The target is a tail assembly chaperone from Pseudonocardiaceae, possibly a single domain of it.

Target sequence: MARLDKSALLKRQRADKTAEVDLGEGTVTVRGLTRGEVTQARAAARGGGREVQIHAVENHFIAAGMVDPVMTAAEVAEWLENAPAGDGVAVMEAIQELSGMAEGAQKSGVPRT

Starting nanobody, numbered sequentially along the chain: QVQLVESGGGLVQPGGSLRLSCAASGIDSPFYTMGWYRQAPGKQRELVARSSSGSSIKYADSVKGRFTISRDNDKSTVYLQMNSLKPEDTAVYYCNIAYNLLAPDDEYASWGQGTQVTVSS

This is the structural model for those sequences.
Amino acid sequence: MARLDKSALLKRQRADKTAEVDLGEGTVTVRGLTRGEVTQARAAARGGGREVQIHAVENHFIAAGMVDPVMTAAEVAEWLENAPAGDGVAVMEAIQELSGMAEGAQKSGVPRT
Amino acid sequence: QVQLVESGGGLVQPGGSLRLSCAASGIDSPFYTMGWYRQAPGKQRELVARSSSGSSIKYADSVKGRFTISRDNDKSTVYLQMNSLKPEDTAVYYCNIAYNLLAPDDEYASWGQGTQVTVSS
């Protein structure tokens, strides 16, 4: 079993895996996010009310994961406002899967009764 | 805040079936995941099944082939069909919803109060 040296480990700062997402009339290409990128998307949620914070995280997360086309968070917000809801969901899920945030990646907590 | 209403628990003999329901209200985004977790006395809570608002579904290995999660997006409701129940399925089952990107600290996640499922002769 090969060991990763420091140089190889540091080289993996950005996820290399991409996926194409079929939106019917064409495809977009996405990639996974690093921990730093996830943190930055969550930091964008500061301020505003609950709904604004949720949407800000979502827009920044998707923007960070878009490879082709490249989009800003503001462009993602505009796109999601006008697109079929299923398109945004498909894109978000692909990015989450590539980021290791799908199935089993979420932290679980059950409040005591 | 999202509110969750669970139903469908109860007492059943081994080999029996139950169907759990969880209806959510107050959802602020289409990017969410709903699911079921369970906790038996003296054990840690474990994932049973979850379903995103899209097409992503995950089951715990211990329930694959016996339990089926499904959703009615129009009613924001998730169901868990539990077939071939075993005594080891006895637990409190909790419904959960989280927005897909916000959940390491569950500030925006919501949990139901839980419904007891008991599988006993």

All structures and binding effects here are predicted by computer, and none should be taken as a laboratory result.

What happens when the binder's Tyr108, in CDR3, changes to Phe? Computed binding is about level with the reference, the best design so far, which is currently the starting nanobody. The substitution removes only the ring's hydroxyl. Neither version is placed reliably on the target, so no contacts can be compared, and Tyr108 stays.

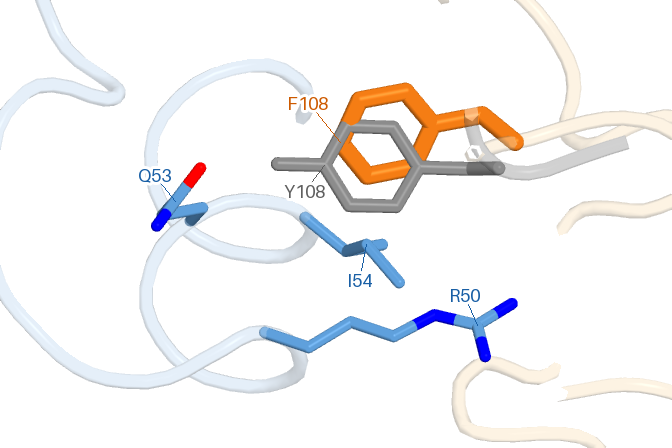
Tyr108 to Phe near target Arg50, Gln53 and Ile54, with the old side chain gray, the new one orange and target residues blue. In every panel, a dashed line is a polar contact in that particular model; the discussion ignores those that don't recur across predictions.

How does Ser29 to Gly, in the binder's CDR1, compare? It is expected to reduce affinity. The docking is uncertain before and after, but glycine lacks serine's hydroxyl and loosens the backbone, and either could be the cost.

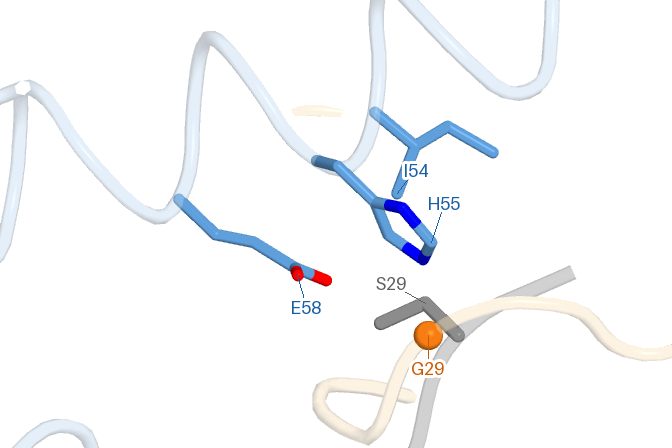
Ser29 to Gly, with target Ile54, His55 and Glu58.

What if the binder's Arg50 to Ser, in CDR2, accompanies Tyr108 to Phe? Predicted affinity hardly moves, and the reference stands. This mutant does have a readable interface: Ser50 makes no lasting target contact, while Phe108 rests against the target's Arg50, Gln53 and Ile54 and hydrogen-bonds through the backbone to that arginine. A clearer pose need not mean stronger computed binding.

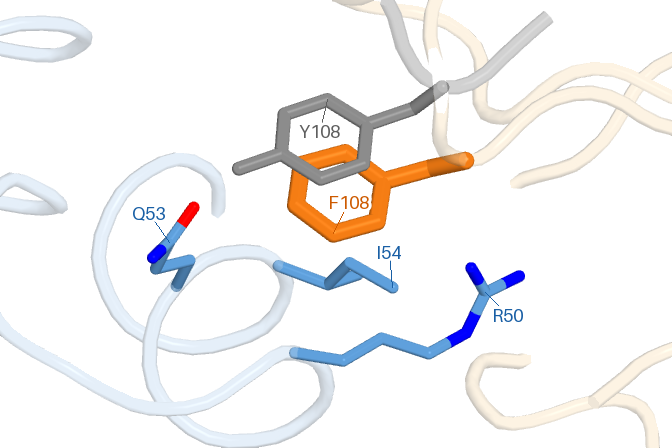
Tyr108 to Phe in the double mutant, with target Arg50, Gln53 and Ile54.

What does Phe31 to Ser do in the binder's CDR1? This substitution is predicted to destabilize the complex. A large aromatic side chain becomes a small polar one, so lost nonpolar surface is a plausible cause, though no dependable pose confirms it.

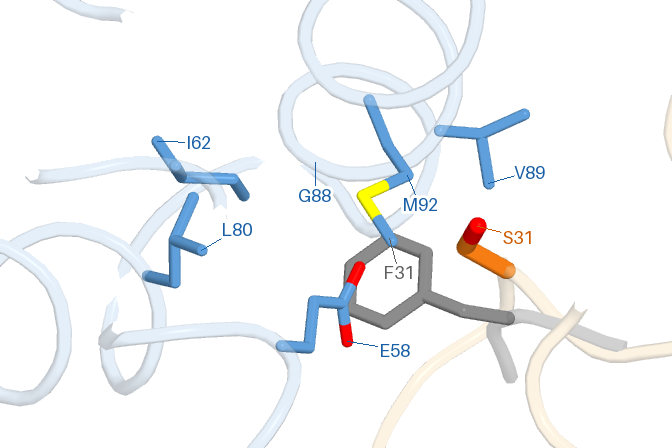
Phe31 to Ser, with target Glu58, Ile62, Leu80, Val89 and Met92.

And Leu101 to Glu, in the binder's CDR3? Computed binding goes down. The contacts are unresolved, but if this position needs to be buried, a carboxylate would pay a price for leaving water that leucine does not.

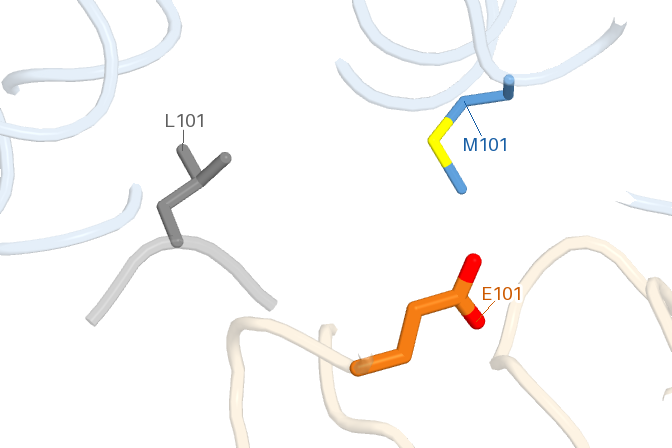
Leu101 to Glu near target Met101, with the old binder laid onto the new pose.

How does the binder fare with Tyr99 to Glu and Pro104 to Trp, both in CDR3? The pair is expected to hurt. One substitution trades an aromatic ring for a charge, and the other replaces a backbone restraint with bulk. With no settled pose, and neither tested alone, the loss cannot be assigned.

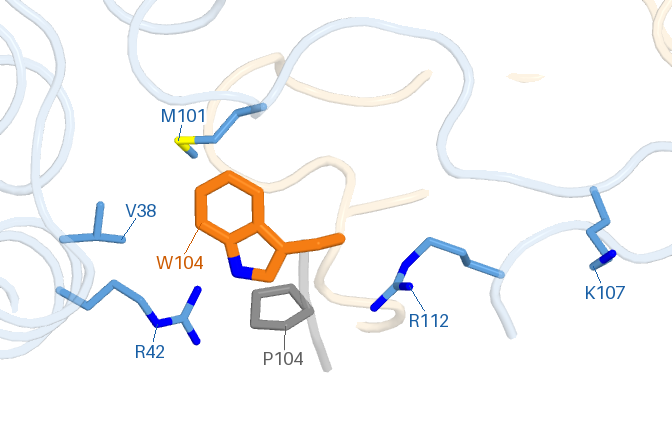
Pro104 to Trp, with target Val38, Arg42, Met101, Lys107 and Arg112.

What follows from Gly54 to Tyr in the binder's CDR2? The mutant is expected to have reduced affinity. Glycine fits tight spaces and turns that other residues find difficult, so tyrosine may crowd or strain the loop. The modelled placement is too doubtful to say which.

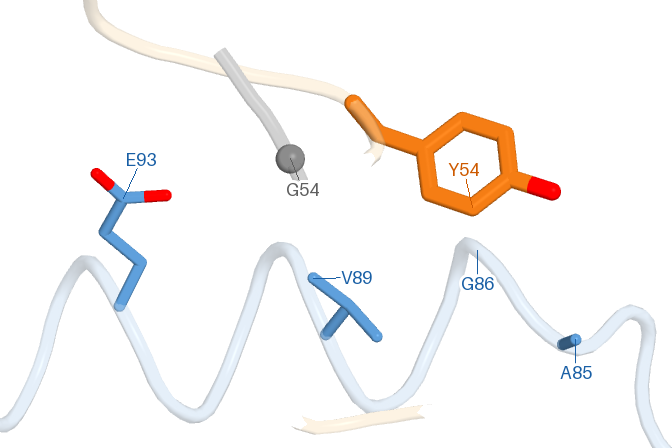
Gly54 to Tyr, with target Ala85, Gly86, Val89 and Glu93.

What about Phe31 to Leu in the binder's CDR1, together with Ser52 to Arg in CDR2? This combination is predicted to destabilize the complex, and its docking remains unclear. Leucine is nonpolar but lacks the flat ring, while arginine brings length and charge to a position that held a small hydroxyl. Either could be responsible.

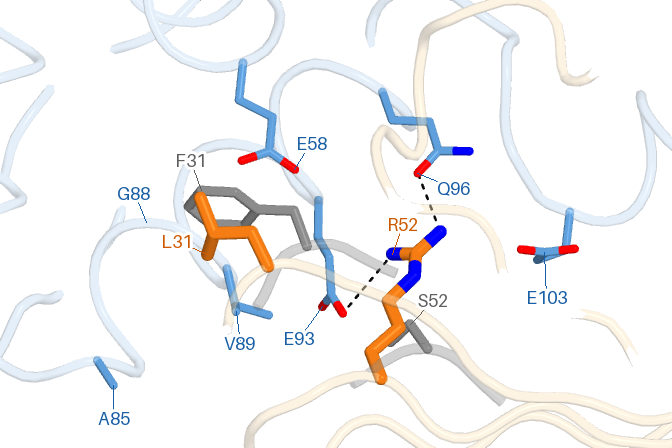
Phe31 to Leu and Ser52 to Arg, with target Glu58, Val89, Glu93, Gln96 and Glu103.

What is the effect of Ser55 to Asn in the binder's CDR2? Computed binding is essentially unchanged. The mutant can be positioned on the target, but Asn55 finds no consistent partner there. Exchanging one small polar side chain for another seems to add nothing, and serine is retained.

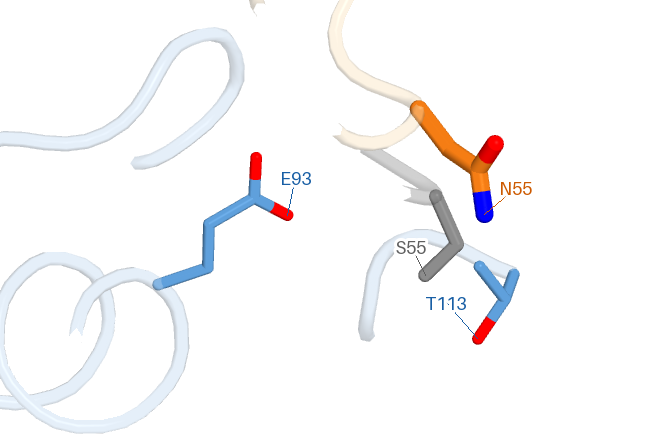
Ser55 to Asn, with target Glu93 and Thr113.

Suppose the binder takes Arg50 to Leu in CDR2 and Tyr108 to Asp in CDR3: what then? Computed binding goes down, and there are no trustworthy contacts to explain it. The earlier Ser50 and Phe108 pair was tolerated, which may point to a need for a ring at 108, but Leu50 could also be at fault.

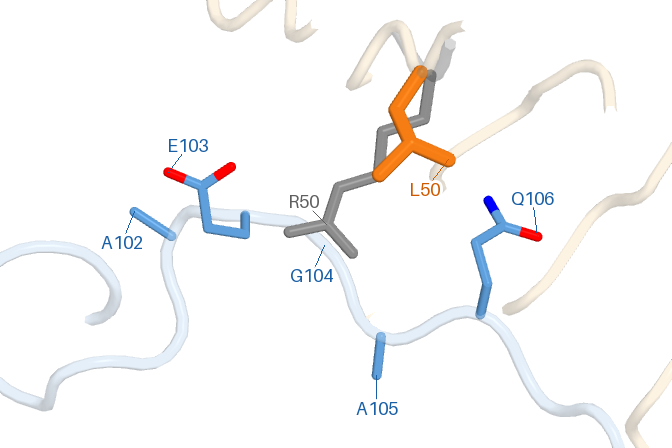
Arg50 to Leu, with target Ala102 through Gln106.

How does Phe31 to His play out in the binder's CDR1? It is expected to hurt. Histidine keeps a flat ring, but a smaller and more polar one. Although the pose is undetermined, the result suggests that aromatic character alone is insufficient here.

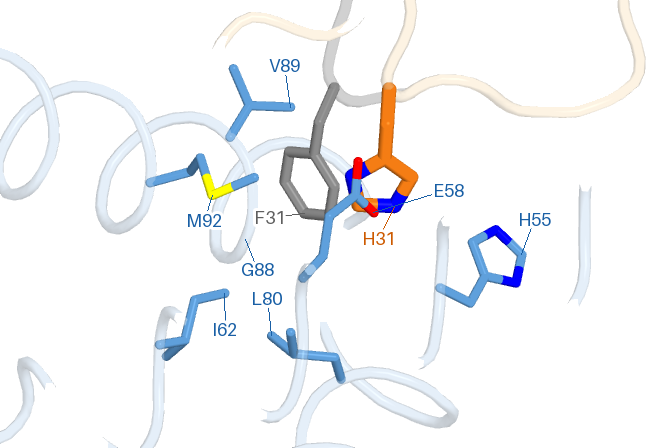
Phe31 to His, with target His55, Glu58, Ile62, Leu80, Val89 and Met92.

What comes of pairing Ser29 to Asn in the binder's CDR1 with Asn100 to His in CDR3? Together they are expected to reduce affinity. Both positions stay polar but grow, shifting their hydrogen-bonding atoms. That might spoil a fit, though the uncertain structure implicates neither substitution in particular.

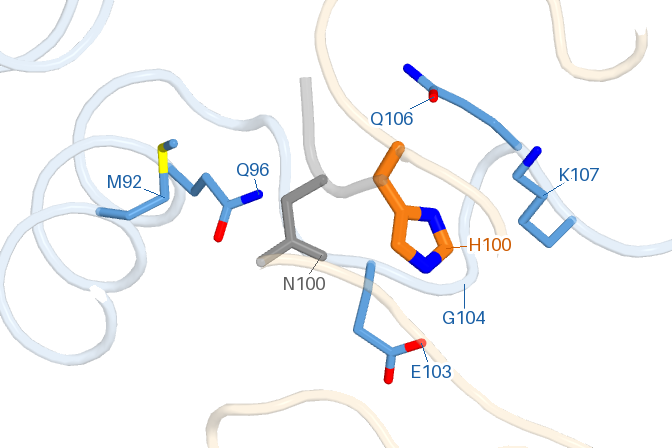
Asn100 to His, with target Met92, Gln96, Glu103, Gln106 and Lys107.

What does the model make of Phe31 to Trp in the binder's CDR1? The larger ring is predicted to destabilize the complex, again without a reliable pose. Serine, histidine and tryptophan each do worse alone, as does leucine in a pair, suggesting that this position favors both the size and the nonpolar character of phenylalanine.

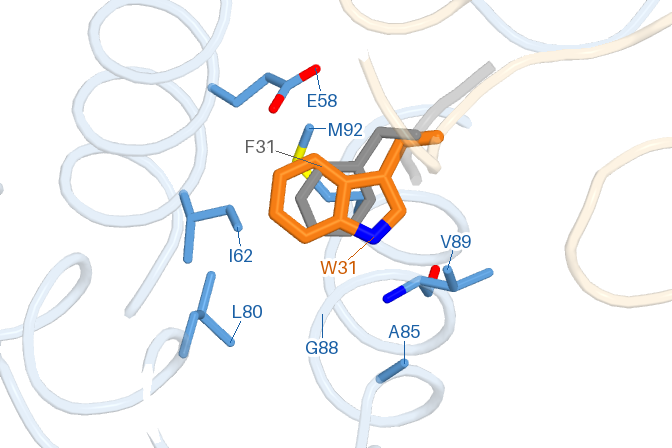
Phe31 to Trp, with target Glu58, Ile62, Leu80, Val89 and Met92.

Where does the binder end up with Ser56 to Ala in CDR2 and Leu102 to Asp in CDR3? Computed binding goes down. The first substitution removes a hydroxyl, and the second puts a charge in place of a hydrocarbon. The latter is the more drastic chemistry, but no firm contacts separate their effects.

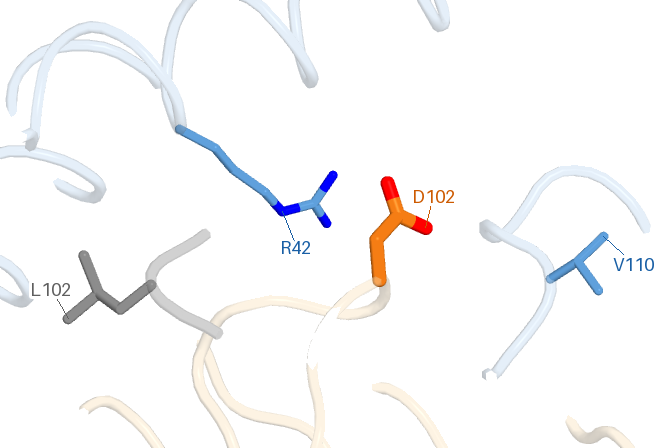
Leu102 to Asp near target Arg42 and Val110, with the old binder laid onto the new pose.

What does Ser56 to Arg, in the binder's CDR2, do? It is expected to enhance affinity, and this mutant becomes the reference. Where the serine version had no settled placement, Arg56 forms a salt bridge with target Glu97, hydrogen-bonds to the backbone of Glu93 and lies against Glu93 and Ala102. A long, positive side chain appears to suit this acidic stretch of the target, offering both reach and opposite charge.

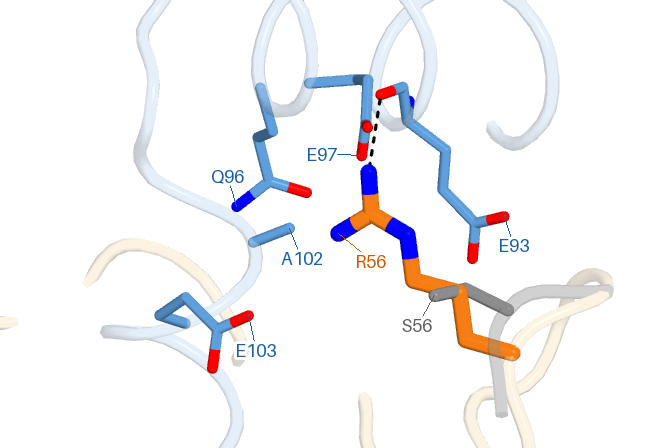
Ser56 to Arg, with target Glu93, Gln96, Glu97, Ala102 and Glu103.

With Arg56 in place, what is the result of Asp28 to Leu in the binder's CDR1? Computed binding goes up, and Leu28 is carried forward. Asp28 makes a salt bridge with the target's Arg50, but it also presses against the like-charged Glu51. Leucine gives up the bridge, nestles against target Arg50, Glu51 and Ile54, and keeps the backbone hydrogen bond to His55. Elsewhere, the binder's Lys58 gains a salt bridge with target Glu103. Relief from repulsion may outweigh the lost ion pair, since a charge responds to all its neighbors.

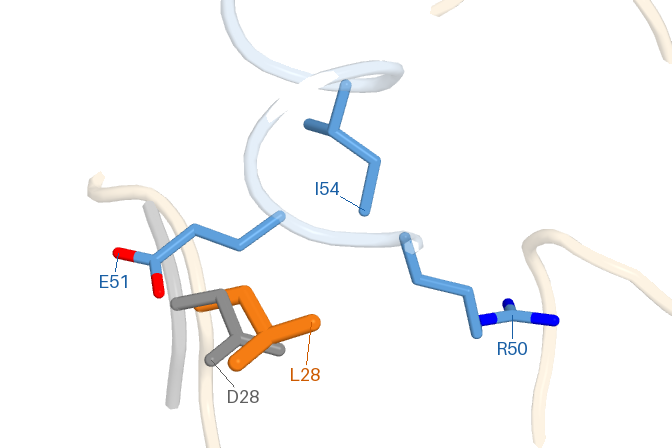
Asp28 to Leu, with target Arg50, Glu51 and Ile54.

How does this reference respond to Arg50 to Glu in the binder's CDR2, combined with Leu102 to Phe in CDR3? The pair is predicted to stabilize the complex greatly, and both substitutions enter the reference. The binder's Arg50 hydrogen-bonds to the backbone of target Glu103 and touches Gln106, whereas Glu50 has no persistent partner. Leu102 makes a backbone hydrogen bond to target Arg42, while Phe102 instead leans on Ile54 and Val57. The binder's Asn100 also gains a hydrogen bond to target Gln96, and its Tyr37 loses touch with target Val110.

An aromatic ring on a nonpolar helix face is an appealing explanation. However, neither substitution is tested alone, and the charge reversal at 50 could matter indirectly, so the credit belongs to the pair.

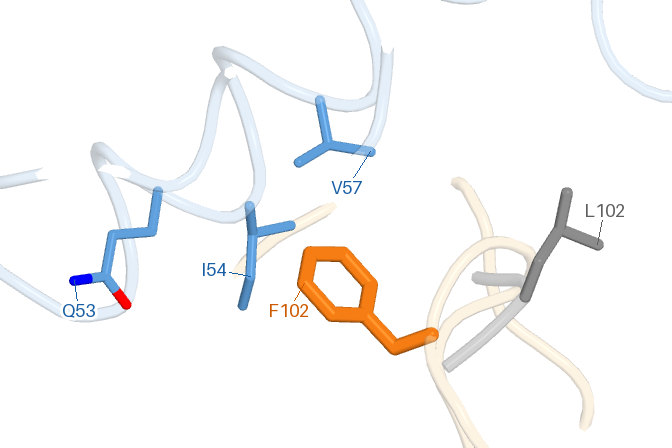
Leu102 to Phe near target Gln53, Ile54 and Val57, with the old binder laid onto the new pose.

What happens when the binder's Glu50, in CDR2, then changes to Pro? This is expected to reduce affinity sharply, so glutamate stays. Glu50 has no regular target contact to lose, yet the mutant no longer docks convincingly. The cause may lie within the nanobody: proline restricts the backbone and lacks an amide hydrogen, which could distort the strand leading into the loop.

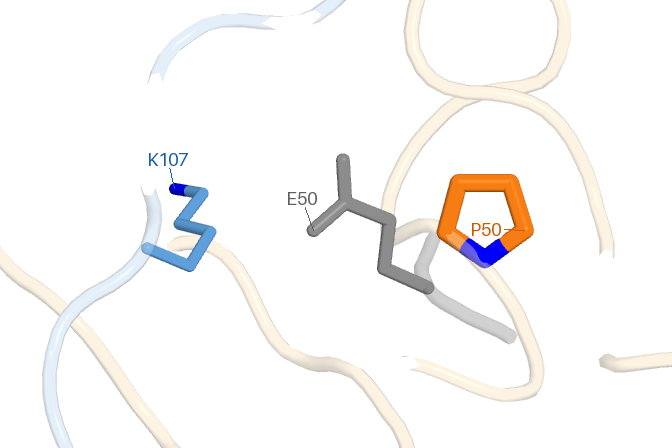
Glu50 to Pro near target Lys107, with the mutant laid onto the earlier design's pose.

And what of Leu28 to Gln in the binder's CDR1? Predicted affinity stays about the same, and the reference keeps leucine. Gln28 retains the contact with target Glu51 and the backbone hydrogen bond to His55, but no longer rests on Arg50 or Ile54. Since those losses make little difference, the earlier gain probably owes more to removing aspartate's charge than to leucine's nonpolar contacts.

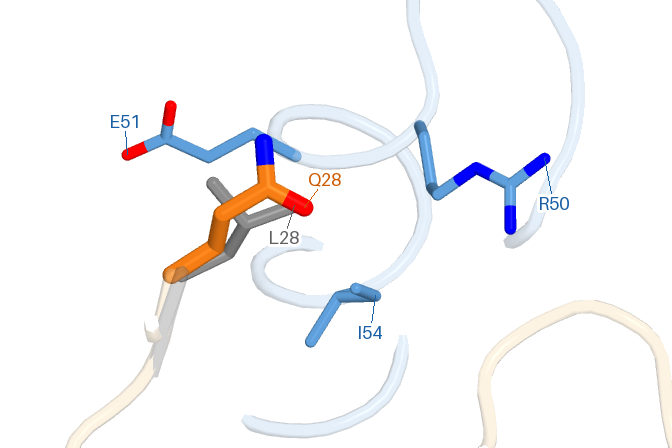
Leu28 to Gln, with target Arg50, Glu51 and Ile54.

The best design overall carries Asp28 to Leu, Arg50 to Glu, Ser56 to Arg and Leu102 to Phe. Its computed binding is far above that of the starting nanobody, with moderate confidence in the modelled interface.

Final sequence: QVQLVESGGGLVQPGGSLRLSCAASGILSPFYTMGWYRQAPGKQRELVAESSSGSRIKYADSVKGRFTISRDNDKSTVYLQMNSLKPEDTAVYYCNIAYNLFAPDDEYASWGQGTQVTVSS

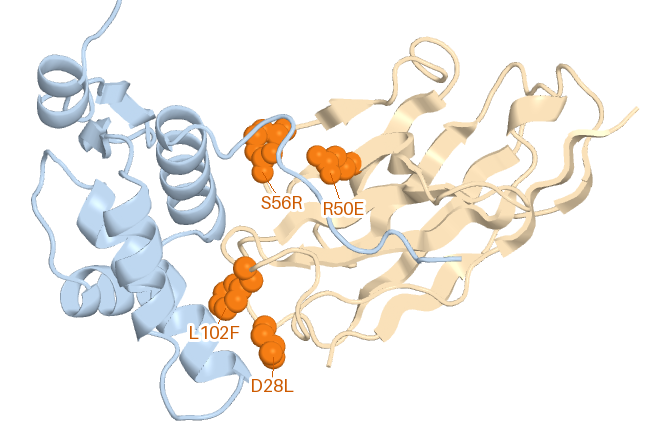
The whole final complex, with the target pale blue, the binder pale orange and the side chains that differ from the start as orange spheres.

What, then, does this target want from a binder? The predictions favor nonpolar side chains against its helices. The binder's Phe31 sits among target Glu58, Ile62, Leu80, Gly88, Val89 and Met92, and its Leu101 meets Val57, Glu58, Phe61, Met92 and Gln96. The binder's rings at 99, 102 and 108 all touch target Ile54, while its Pro104 lies against target Lys107 and Ser108.

Around this core, the predictions favor well-placed polar groups. The binder's Ser29 hydrogen-bonds to target Glu58, and its Asn100 to Gln96. CDR2 gathers on target Glu93, with hydrogen bonds from Ser52 and the backbone at 54 and 55, plus Arg56, whose salt bridge in the final model is with Glu93. Binder position 28 does better uncharged beside target Glu51, and Glu50 is supported only in company with Phe102.

The predictions argue against replacing the binder's Phe31, or putting glycine at its position 29, tyrosine at 54, glutamate at 101 and especially proline at 50. Acidic residues at 99, 102 and 108 also look unpromising, though each is tested only alongside another substitution.